Researcher: The target is a putative addiction module antidote protein from Cyanobacteriota.

Target sequence: MKLKDMQETLEHELQDPEYAAMYLNDALHDGSPEEFLLALKNIIRATQGMSQVASQTELGRESLYKAFSESGNPHFLTVHKVISALGFQFAIAPASEGEPPA

Starting nanobody, numbered sequentially: EVQLQESGGGLVQAGGSLRLSCAASGSFFRVSIMGWYRQAPGKQREVVAVILPGGRTYYVDSVKGRFTISRDNAKNTVYLQMNSLKPEDTAVYYCNVLVLGGSPDGEWGKGTLVTVSS

Computed backbone of the complex, before any changes:
């Protein structure tokens, strides 16, 4: 099994909406904002939804990659459009449900 | 730049156990593919075990039931528990961290030697 096969395996798993949601939520809640943005970019790439997402968000493919890169800082409205285009929605919970520090 | 620090290799008798550790420095560990590979003398490097974000695992058939890969995202560390070791498991074991959209080859550790004597 080659490294390319591992990348293809993850990209295949990301096409499953429940796995993709878990992947995003794990990054959102327990990771960094930069990890969340990268996770979102990876889902766009894996679903070959770059053209579809670009059409729905009115962004070019290069602009989407730049916006969700490590150095990117997309507007929240852009993030919201992309999340919606992928078939997801945000859910907000009080931080105390995450077991506050002592 | 991600750096990988491997430990736990050594000499062990057949039937014994070893636990390899690979600590990764840097960002994006939580969303990365982690893996263990090995290279025996005169052979190409081959996959041993892979763990995806979310915890799904894959193993080469020759180690199934004997080896367990796991990850600790809080410690940026991946482990390989190797039980019931056989002489054919003798190899240099390498850790790999692979981020989608990053380096196509991922980042490799320097390897740790595992020698299993009969």
């Amino acid at each position: 099994m080659k490294l390319k096969d591992m990348q293809e395996t993850l990209e295949h798993e990301l096409q499953d909406p429940e796995y993709a949601a878990m992947y995003l939520n794990d990054a959102l809640h327990d990771g960094s904002p930069e990890e969340f943005l990268l996770a979102l970019k990876n889902i766009i790439r894996a679903t070959q939804g770059m053209s579809q997402v670009a059409s729905q968000t009115e962004l070019g493919r290069e602009s989407l990659y730049k916006a969700f890169s490590e150095s990117g800082n997309p507007h929240f409205l852009t993030v919201h459009k992309v999340i919606s285009a992928l078939g997801f929605q945000f859910a907000i919970a009080p931080a105390s449900e995450g077991e506050p520090p002592a | 730049e991600v750096q990988l620090q491997e430990s736990g290799g050594g000499l062990v008798q057949a039937g014994g156990s070893l636990r390899l550790s690979c600590a990764a420095s840097g960002s994006f560990f939580r969303v990365s593919i982690m893996g263990w590979y090995r290279q025996a003398p005169g052979k190409q490097r081959e996959v041993v075990a892979v763990i995806l974000p979310g915890g799904r695992t894959y193993y080469v058939d020759s180690v199934k039931g004997r080896f367990t890969i796991s990850r600790d995202n809080a410690k940026n560390t991946v482990y390989l528990q190797m039980n019931s070791l056989k002489p054919e498991d003798t190899a240099v074991y390498y850790c790999n961290v692979l981020v989608l959209g990053g380096s196509p080859d991922g980042e490799w550790g320097k390897g740790t030697l595992v020698t299993v004597s009969s």

Modeller: All structures and effects here are computed, and none has been confirmed by experiment.

Researcher: What does Ser27Lys/Gly101Pro do to the nanobody?

Modeller: Ser27 only grazes target Glu70, and Gly101 target Arg45. The pair is predicted to be tolerated. Pro101 packs against target Gln7 and Asn42, but neighbouring Leu100 loses contacts, perhaps cancelling the gain. The starting design remains the running best.

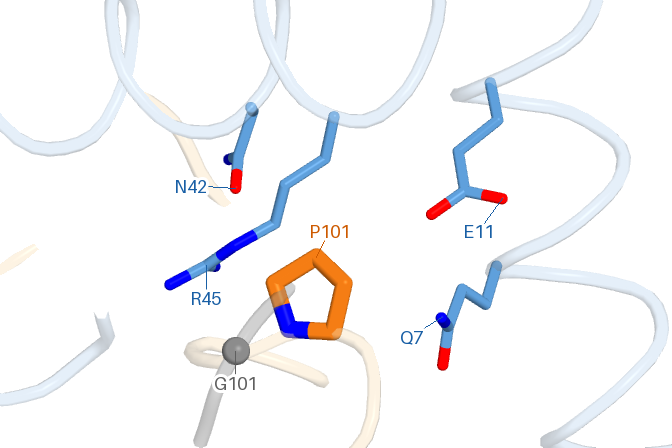
Gly101Pro near target Gln7, Glu11, Asn42 and Arg45, with the old side chain gray, the new orange and target residues blue. Throughout, dashed lines are the polar contacts of just the one model drawn; some don't hold up in repeat predictions, and the text doesn't count them.

Researcher: And Leu98His/Gly101Pro/Gly102Asp, in CDR3?

Modeller: Leu98 rests on target Leu3, Met6 and Gln7, while the glycines hardly engage. This variant is predicted to be damaging. His98 hydrogen-bonds to target Gln7 but gives up the two hydrophobic partners, a possible cost. Pro101 reaches target Lys41 and Arg45, which Asp102 only brushes.

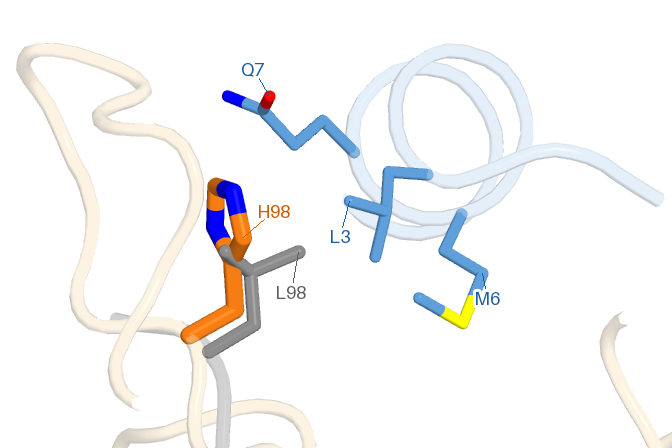
Leu98His with target Leu3, Met6 and Gln7.

Researcher: What about Arg30Phe/Pro53Leu?

Modeller: Arg30 forms a salt bridge with target Asp26, and Pro53 lies against target Leu10 and Tyr23. Replacing both is predicted to be damaging. The pose shifts, and binder Phe28 loses contacts. Phe30 still touches target Asp26 but cannot complement its charge, which may contribute.

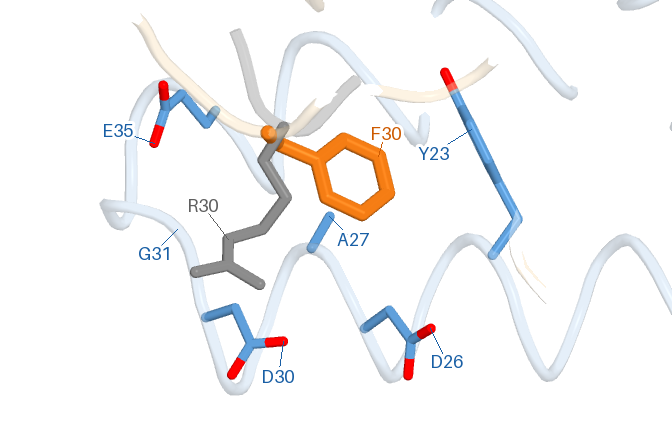
Arg30Phe with target Tyr23, Asp26, Asp30 and Glu35.

Researcher: How does Ile33Pro/Gly54Leu/Leu98His fare?

Modeller: Ile33 contacts target Met6 and Leu10, Gly54 skims target Met22, and Leu98 meets target Leu3, Met6 and Gln7. The combination is predicted to be advantageous and becomes the running best. Pro33 keeps both partners, His98 hydrogen-bonds to target Gln7, and Leu54 covers target Tyr19, Met22, Tyr23 and Asp26. Burying that largely nonpolar patch plausibly helps, though no mutation is isolated.

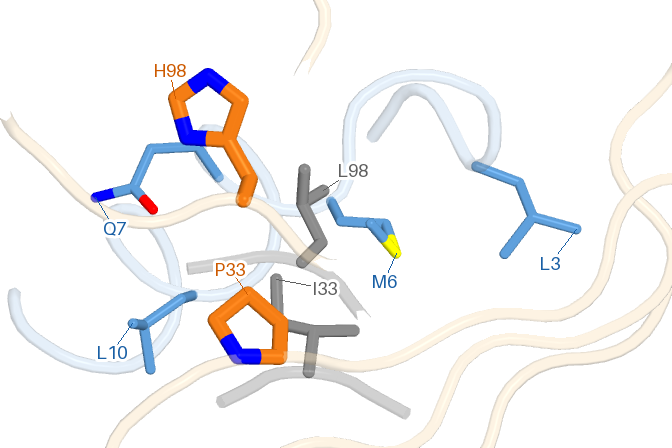
Ile33Pro and Leu98His with target Leu3, Met6, Gln7 and Leu10.

Researcher: And Leu52Val/Pro53Ile, in CDR2?

Modeller: Leu52 spans target Thr9, Leu10 and Glu13, and Pro53 touches target Leu10 and Tyr23. The change is predicted to be severely damaging. The shorter Val52 reaches only Leu10. Ile53 keeps its contacts and adds target Tyr19, but losing proline may loosen the loop.

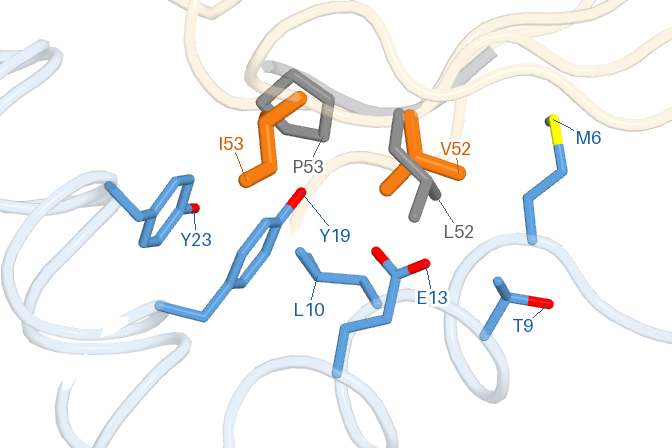
Leu52Val and Pro53Ile with target Thr9, Leu10, Glu13 and Tyr23.

Researcher: What happens with Leu100Gly/Gly102Asp?

Modeller: Leu100 now leans on target Lys41 and Arg45, while Gly102 has no stable partner. These mutations are predicted to be advantageous, giving a new running best. Gly100 makes only glancing contacts, but Asp102 forms a salt bridge with Lys41 and the backbone of binder Gly101 hydrogen-bonds to Arg45. An acid probably suits this basic patch.

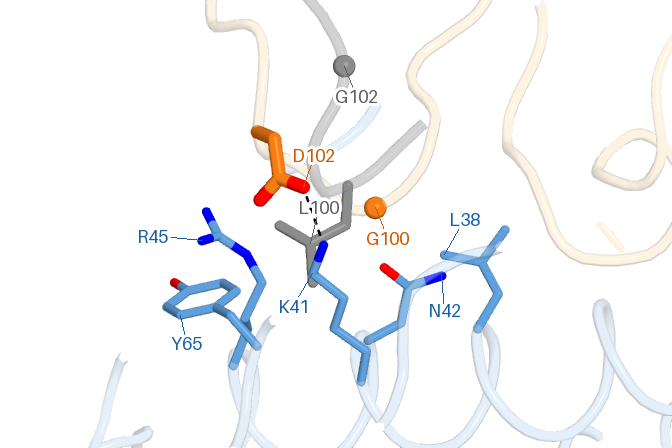
Leu100Gly and Gly102Asp with target Leu38, Lys41, Asn42 and Arg45.

Researcher: And His98Asn/Gly100Leu/Gly101Val?

Modeller: His98 sits against target Met6 and Gln7, Gly100 skims the target around Lys41, and Gly101 bonds to target Arg45. The variant is predicted to be damaging. Asn98 retains only Gln7, Val101 packs on Lys41, and binder Asp102 loses its salt bridge, suggesting a less suitable loop shape.

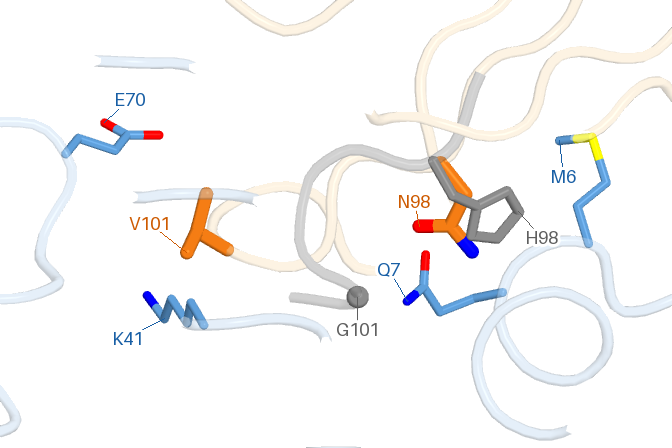
Gly101Val and His98Asn near target Met6, Gln7 and Lys41, with the old binder overlaid on the new pose.

Researcher: What does Val31Trp/Leu52Val do?

Modeller: Val31 nestles among target Tyr23, Glu35, Leu38 and Ala39, and Leu52 spans target Thr9, Leu10 and Glu13. Together the mutations are predicted to be damaging. Trp31 leaves Leu38 and Ala39 for the surface around target Asp26, perhaps because it is too large for valine's niche. Val52 again loses Glu13.

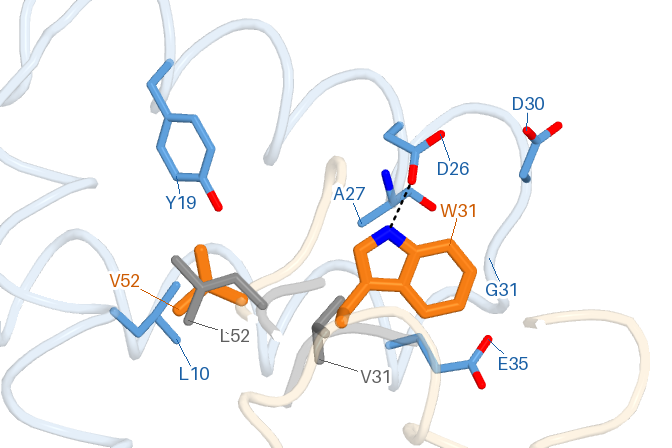
Val31Trp and Leu52Val with target Leu10, Asp26, Ala27 and Glu35.

Researcher: And Val31Phe/Leu52Tyr/Leu54Tyr?

Modeller: Val31 and Leu52 sit as just described, and Leu54 covers target Tyr19, Met22, Tyr23 and Asp26. This trio is predicted to be highly damaging. Phe31 leaves target Leu38 and Ala39, and Tyr52 leaves target Leu10. Tyr54 hydrogen-bonds to Asp26, while binder Arg30 trades its bridges to target Asp26 and Asp30 for one to target Glu35. The rings probably fit poorly.

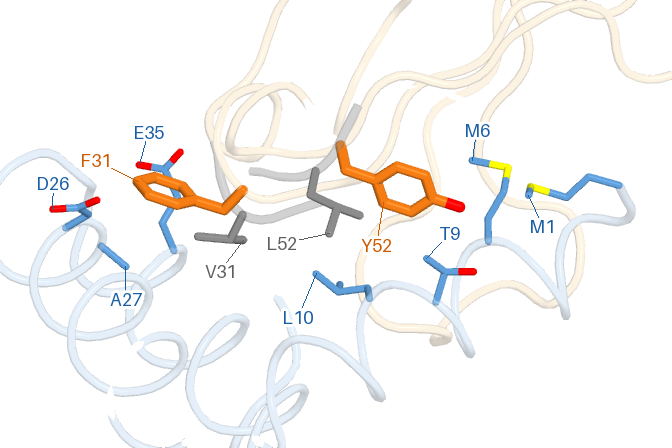
Val31Phe and Leu52Tyr with target Met6, Thr9, Leu10 and Asp26.

Researcher: How about Ser27Asn/Phe29Asn/Gly100Tyr?

Modeller: Ser27 and Gly100 touch the target lightly, and Phe29 bonds to target Glu35 through its backbone. All three together are predicted to be tolerated, leaving the running best unchanged. Asn27 has no lasting contact, Asn29 touches Glu35, and Tyr100 rests on target Leu38. These side chains seem to matter little.

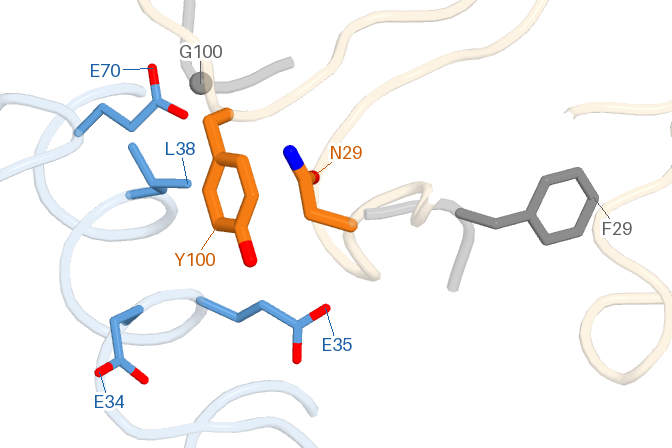
Gly100Tyr and Phe29Asn near target Glu35 and Leu38, with the old binder overlaid on the new pose.

Researcher: And Phe28Gly/Met34Ala?

Modeller: In the running best, Phe28 just brushes target Glu35 and Leu38, and Met34 target Met6. Trimming both is predicted to be tolerated, but is not carried forward. Gly28 makes a backbone hydrogen bond to Glu35, and there was probably little packing to lose.

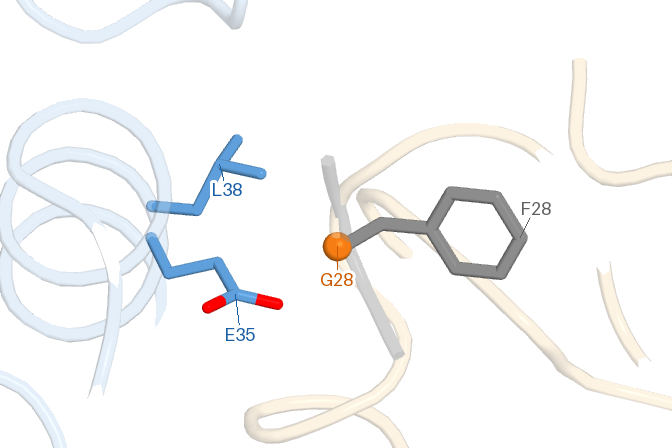
Phe28Gly with target Glu35 and Leu38.

Researcher: What about Gly100Leu/Gly101Val alone?

Modeller: Gly100 skims the target around Lys41, and Gly101 hydrogen-bonds to target Arg45. The pair is predicted to be damaging even with His98 retained. Leu100 merely grazes target Leu38, and Val101 loses the bond. Since position 100 accepted tyrosine, the branched valine is the likelier cause.

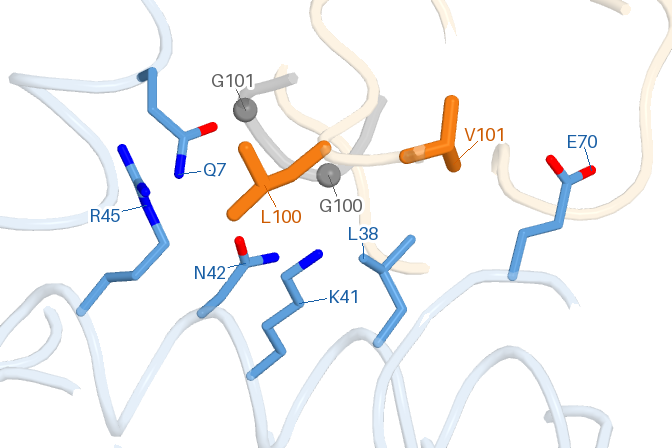
Gly101Val and Gly100Leu near target Leu38, Lys41 and Arg45, with the old binder overlaid on the new pose.

Researcher: And Ser27Arg/Tyr59His?

Modeller: Ser27 lies loosely near target Glu34 and Glu35, and Tyr59 near target Leu3. This variant is predicted to be tolerated, and the running best stands. Both replacements stay peripheral, with no salt bridge from Arg27, which may explain the lack of effect.

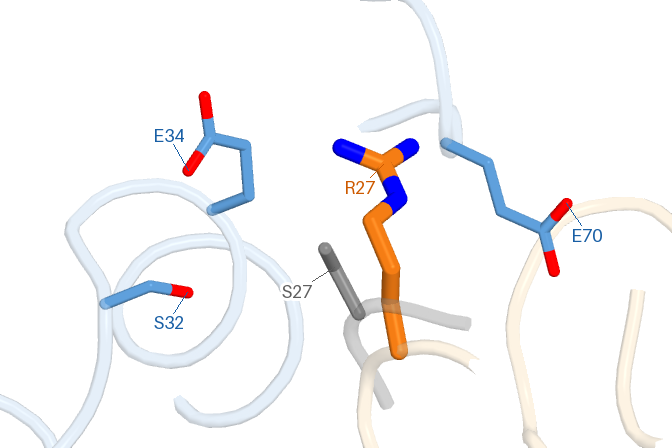
Ser27Arg with target Ser32, Glu34 and Glu70.

Researcher: What does Ser27Lys/Gly101Pro do on this background?

Modeller: Ser27 hardly touches the target, and Gly101 has its backbone bond to target Arg45. Here the pair is predicted to be advantageous and becomes the running best. Lys27 finds no steady partner, but Pro101 packs against target Lys41 and Arg45, and binder Asp102 now bridges to both. Proline may position that acid, which was absent when this pair made no difference.

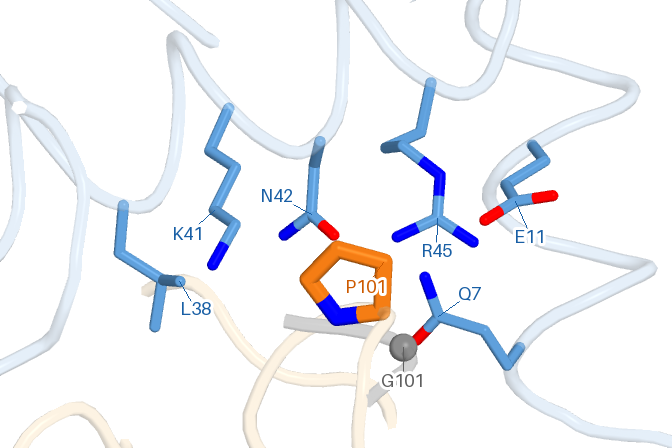
Gly101Pro with target Leu38, Lys41, Asn42 and Arg45.

Researcher: And Phe28Glu/Tyr58Phe/Asp102Asn?

Modeller: Phe28 now packs against target Glu34, Glu35, Leu38 and Glu70, Tyr58 hydrogen-bonds to target Glu13, and Asp102 pairs with target Lys41 and Arg45. The set is predicted to be damaging. Glu28 brings a like charge near Glu70, Phe58 lacks the bonding hydroxyl, and Asn102 loses both bridges. Any of these could be responsible.

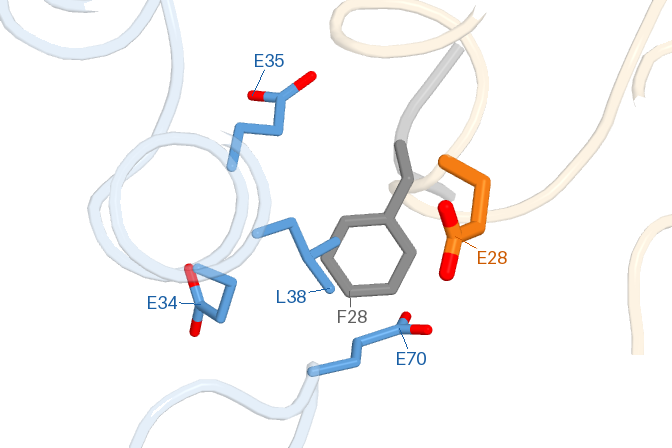
Phe28Glu with target Glu34, Glu35, Leu38 and Glu70.

Researcher: How does Pro33Leu/Pro101Gln fare?

Modeller: Pro33 contacts target Met6 and Leu10, and Pro101 target Lys41 and Arg45. Exchanging them is predicted to be damaging. Leu33 keeps both partners, Gln101 swaps Lys41 for target Glu11, and binder Arg56 and Tyr58 lose packing on target Glu13. The prolines may help by holding the loops in shape.

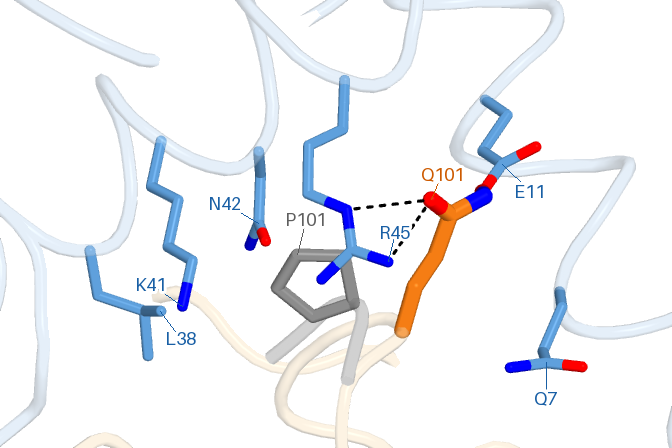
Pro101Gln with target Glu11, Lys41 and Arg45.

Researcher: And Val31Lys/Pro33Trp/Leu54Arg?

Modeller: Val31 and Leu54 both pack around target Tyr23, and Pro33 against target Met6 and Leu10. The variant is predicted to be severely damaging. No reliable binding arrangement emerges, so new contacts cannot be assigned. Two charges and a bulky ring plausibly disrupt this mostly nonpolar core.

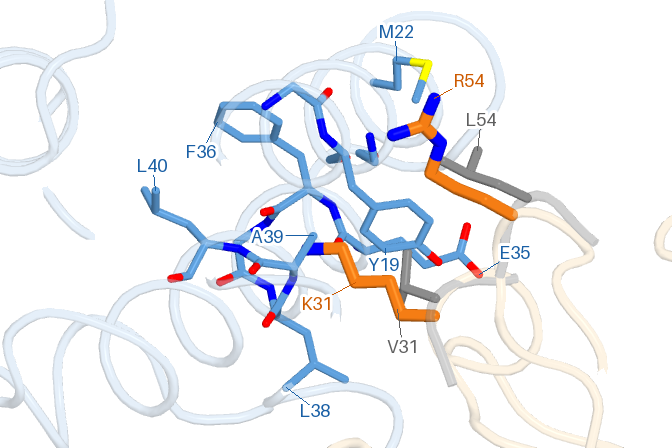
Leu54Arg and Val31Lys near target Tyr19, Met22, Tyr23 and Leu38, with the variant overlaid on the earlier design's pose.

Researcher: What about Gly35Glu/Tyr58Asn?

Modeller: Gly35 grazes target Met6, while Tyr58 lies along target Leu3, Thr9 and Glu13. These mutations are predicted to be strongly damaging. Asn58 touches only target Met1, and the binder's new Glu35 presses against Met6. Lost aromatic packing and a charge beside a hydrophobic residue could both contribute.

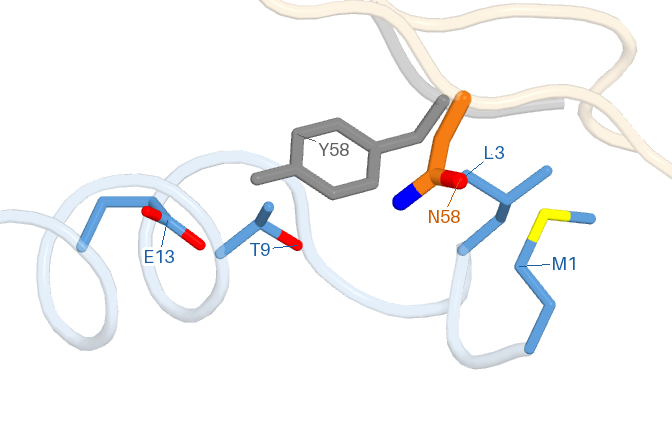
Tyr58Asn with target Met1, Leu3, Thr9 and Glu13.

Researcher: And Leu54Arg/Asp102Ser?

Modeller: Leu54 covers target Tyr19, Met22, Tyr23 and Asp26, and Asp102 bridges to target Lys41 and Arg45. The pair is predicted to be highly damaging. Ser102 loses both bridges. Arg54 gains one to Asp26, but binder Arg30 loses its own to target Asp26 and Asp30, suggesting that the arginines compete.

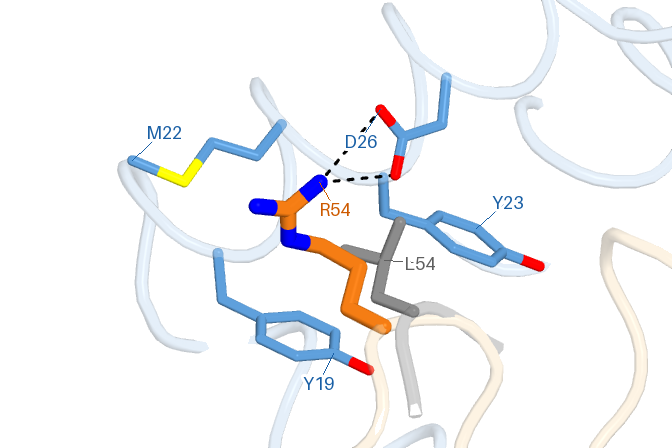
Leu54Arg with target Tyr19, Met22, Tyr23 and Asp26.

Researcher: Which design is best overall?

Modeller: The one carrying Ser27Lys/Ile33Pro/Gly54Leu/Leu98His/Leu100Gly/Gly101Pro/Gly102Asp. It is predicted to be far better than the start, with a confidently modelled interface.

Final sequence: EVQLQESGGGLVQAGGSLRLSCAASGKFFRVSPMGWYRQAPGKQREVVAVILPLGRTYYVDSVKGRFTISRDNAKNTVYLQMNSLKPEDTAVYYCNVHVGPDSPDGEWGKGTLVTVSS

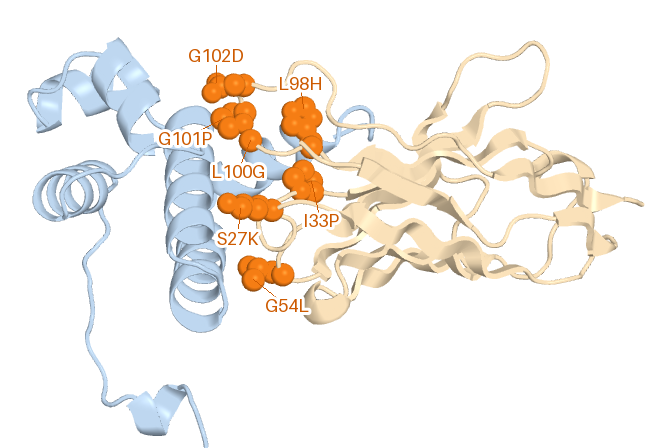
The final complex, with the target pale blue, the binder pale orange and side chains that differ from the start as orange spheres.

Researcher: What does this target want from a binder?

Modeller: The predictions favor a compact nonpolar core: binder Val31 against target Tyr23 and Leu38, Pro33 on target Met6 and Leu10, and Leu52, Pro53 and Leu54 across the surface from target Thr9 to Tyr23. Around it, they favor complementary charges: Arg30 for target Asp26 and Asp30, Arg56 for target Glu13, and Asp102, next to Pro101, for target Lys41 and Arg45. Binder Tyr58 adds packing and a hydrogen bond to Glu13, and His98 meets target Gln7.

Binder positions 27, 29, 34 and 59 appear permissive. The predictions disfavor aromatic or charged residues at 31 and 54, valine at 52 or 101, acids at 28 or 35, and removing the prolines, Tyr58 or the charges at 30 and 102. These preferences are inferred from mutations made in groups, and the same pair can fare differently as its neighbours change.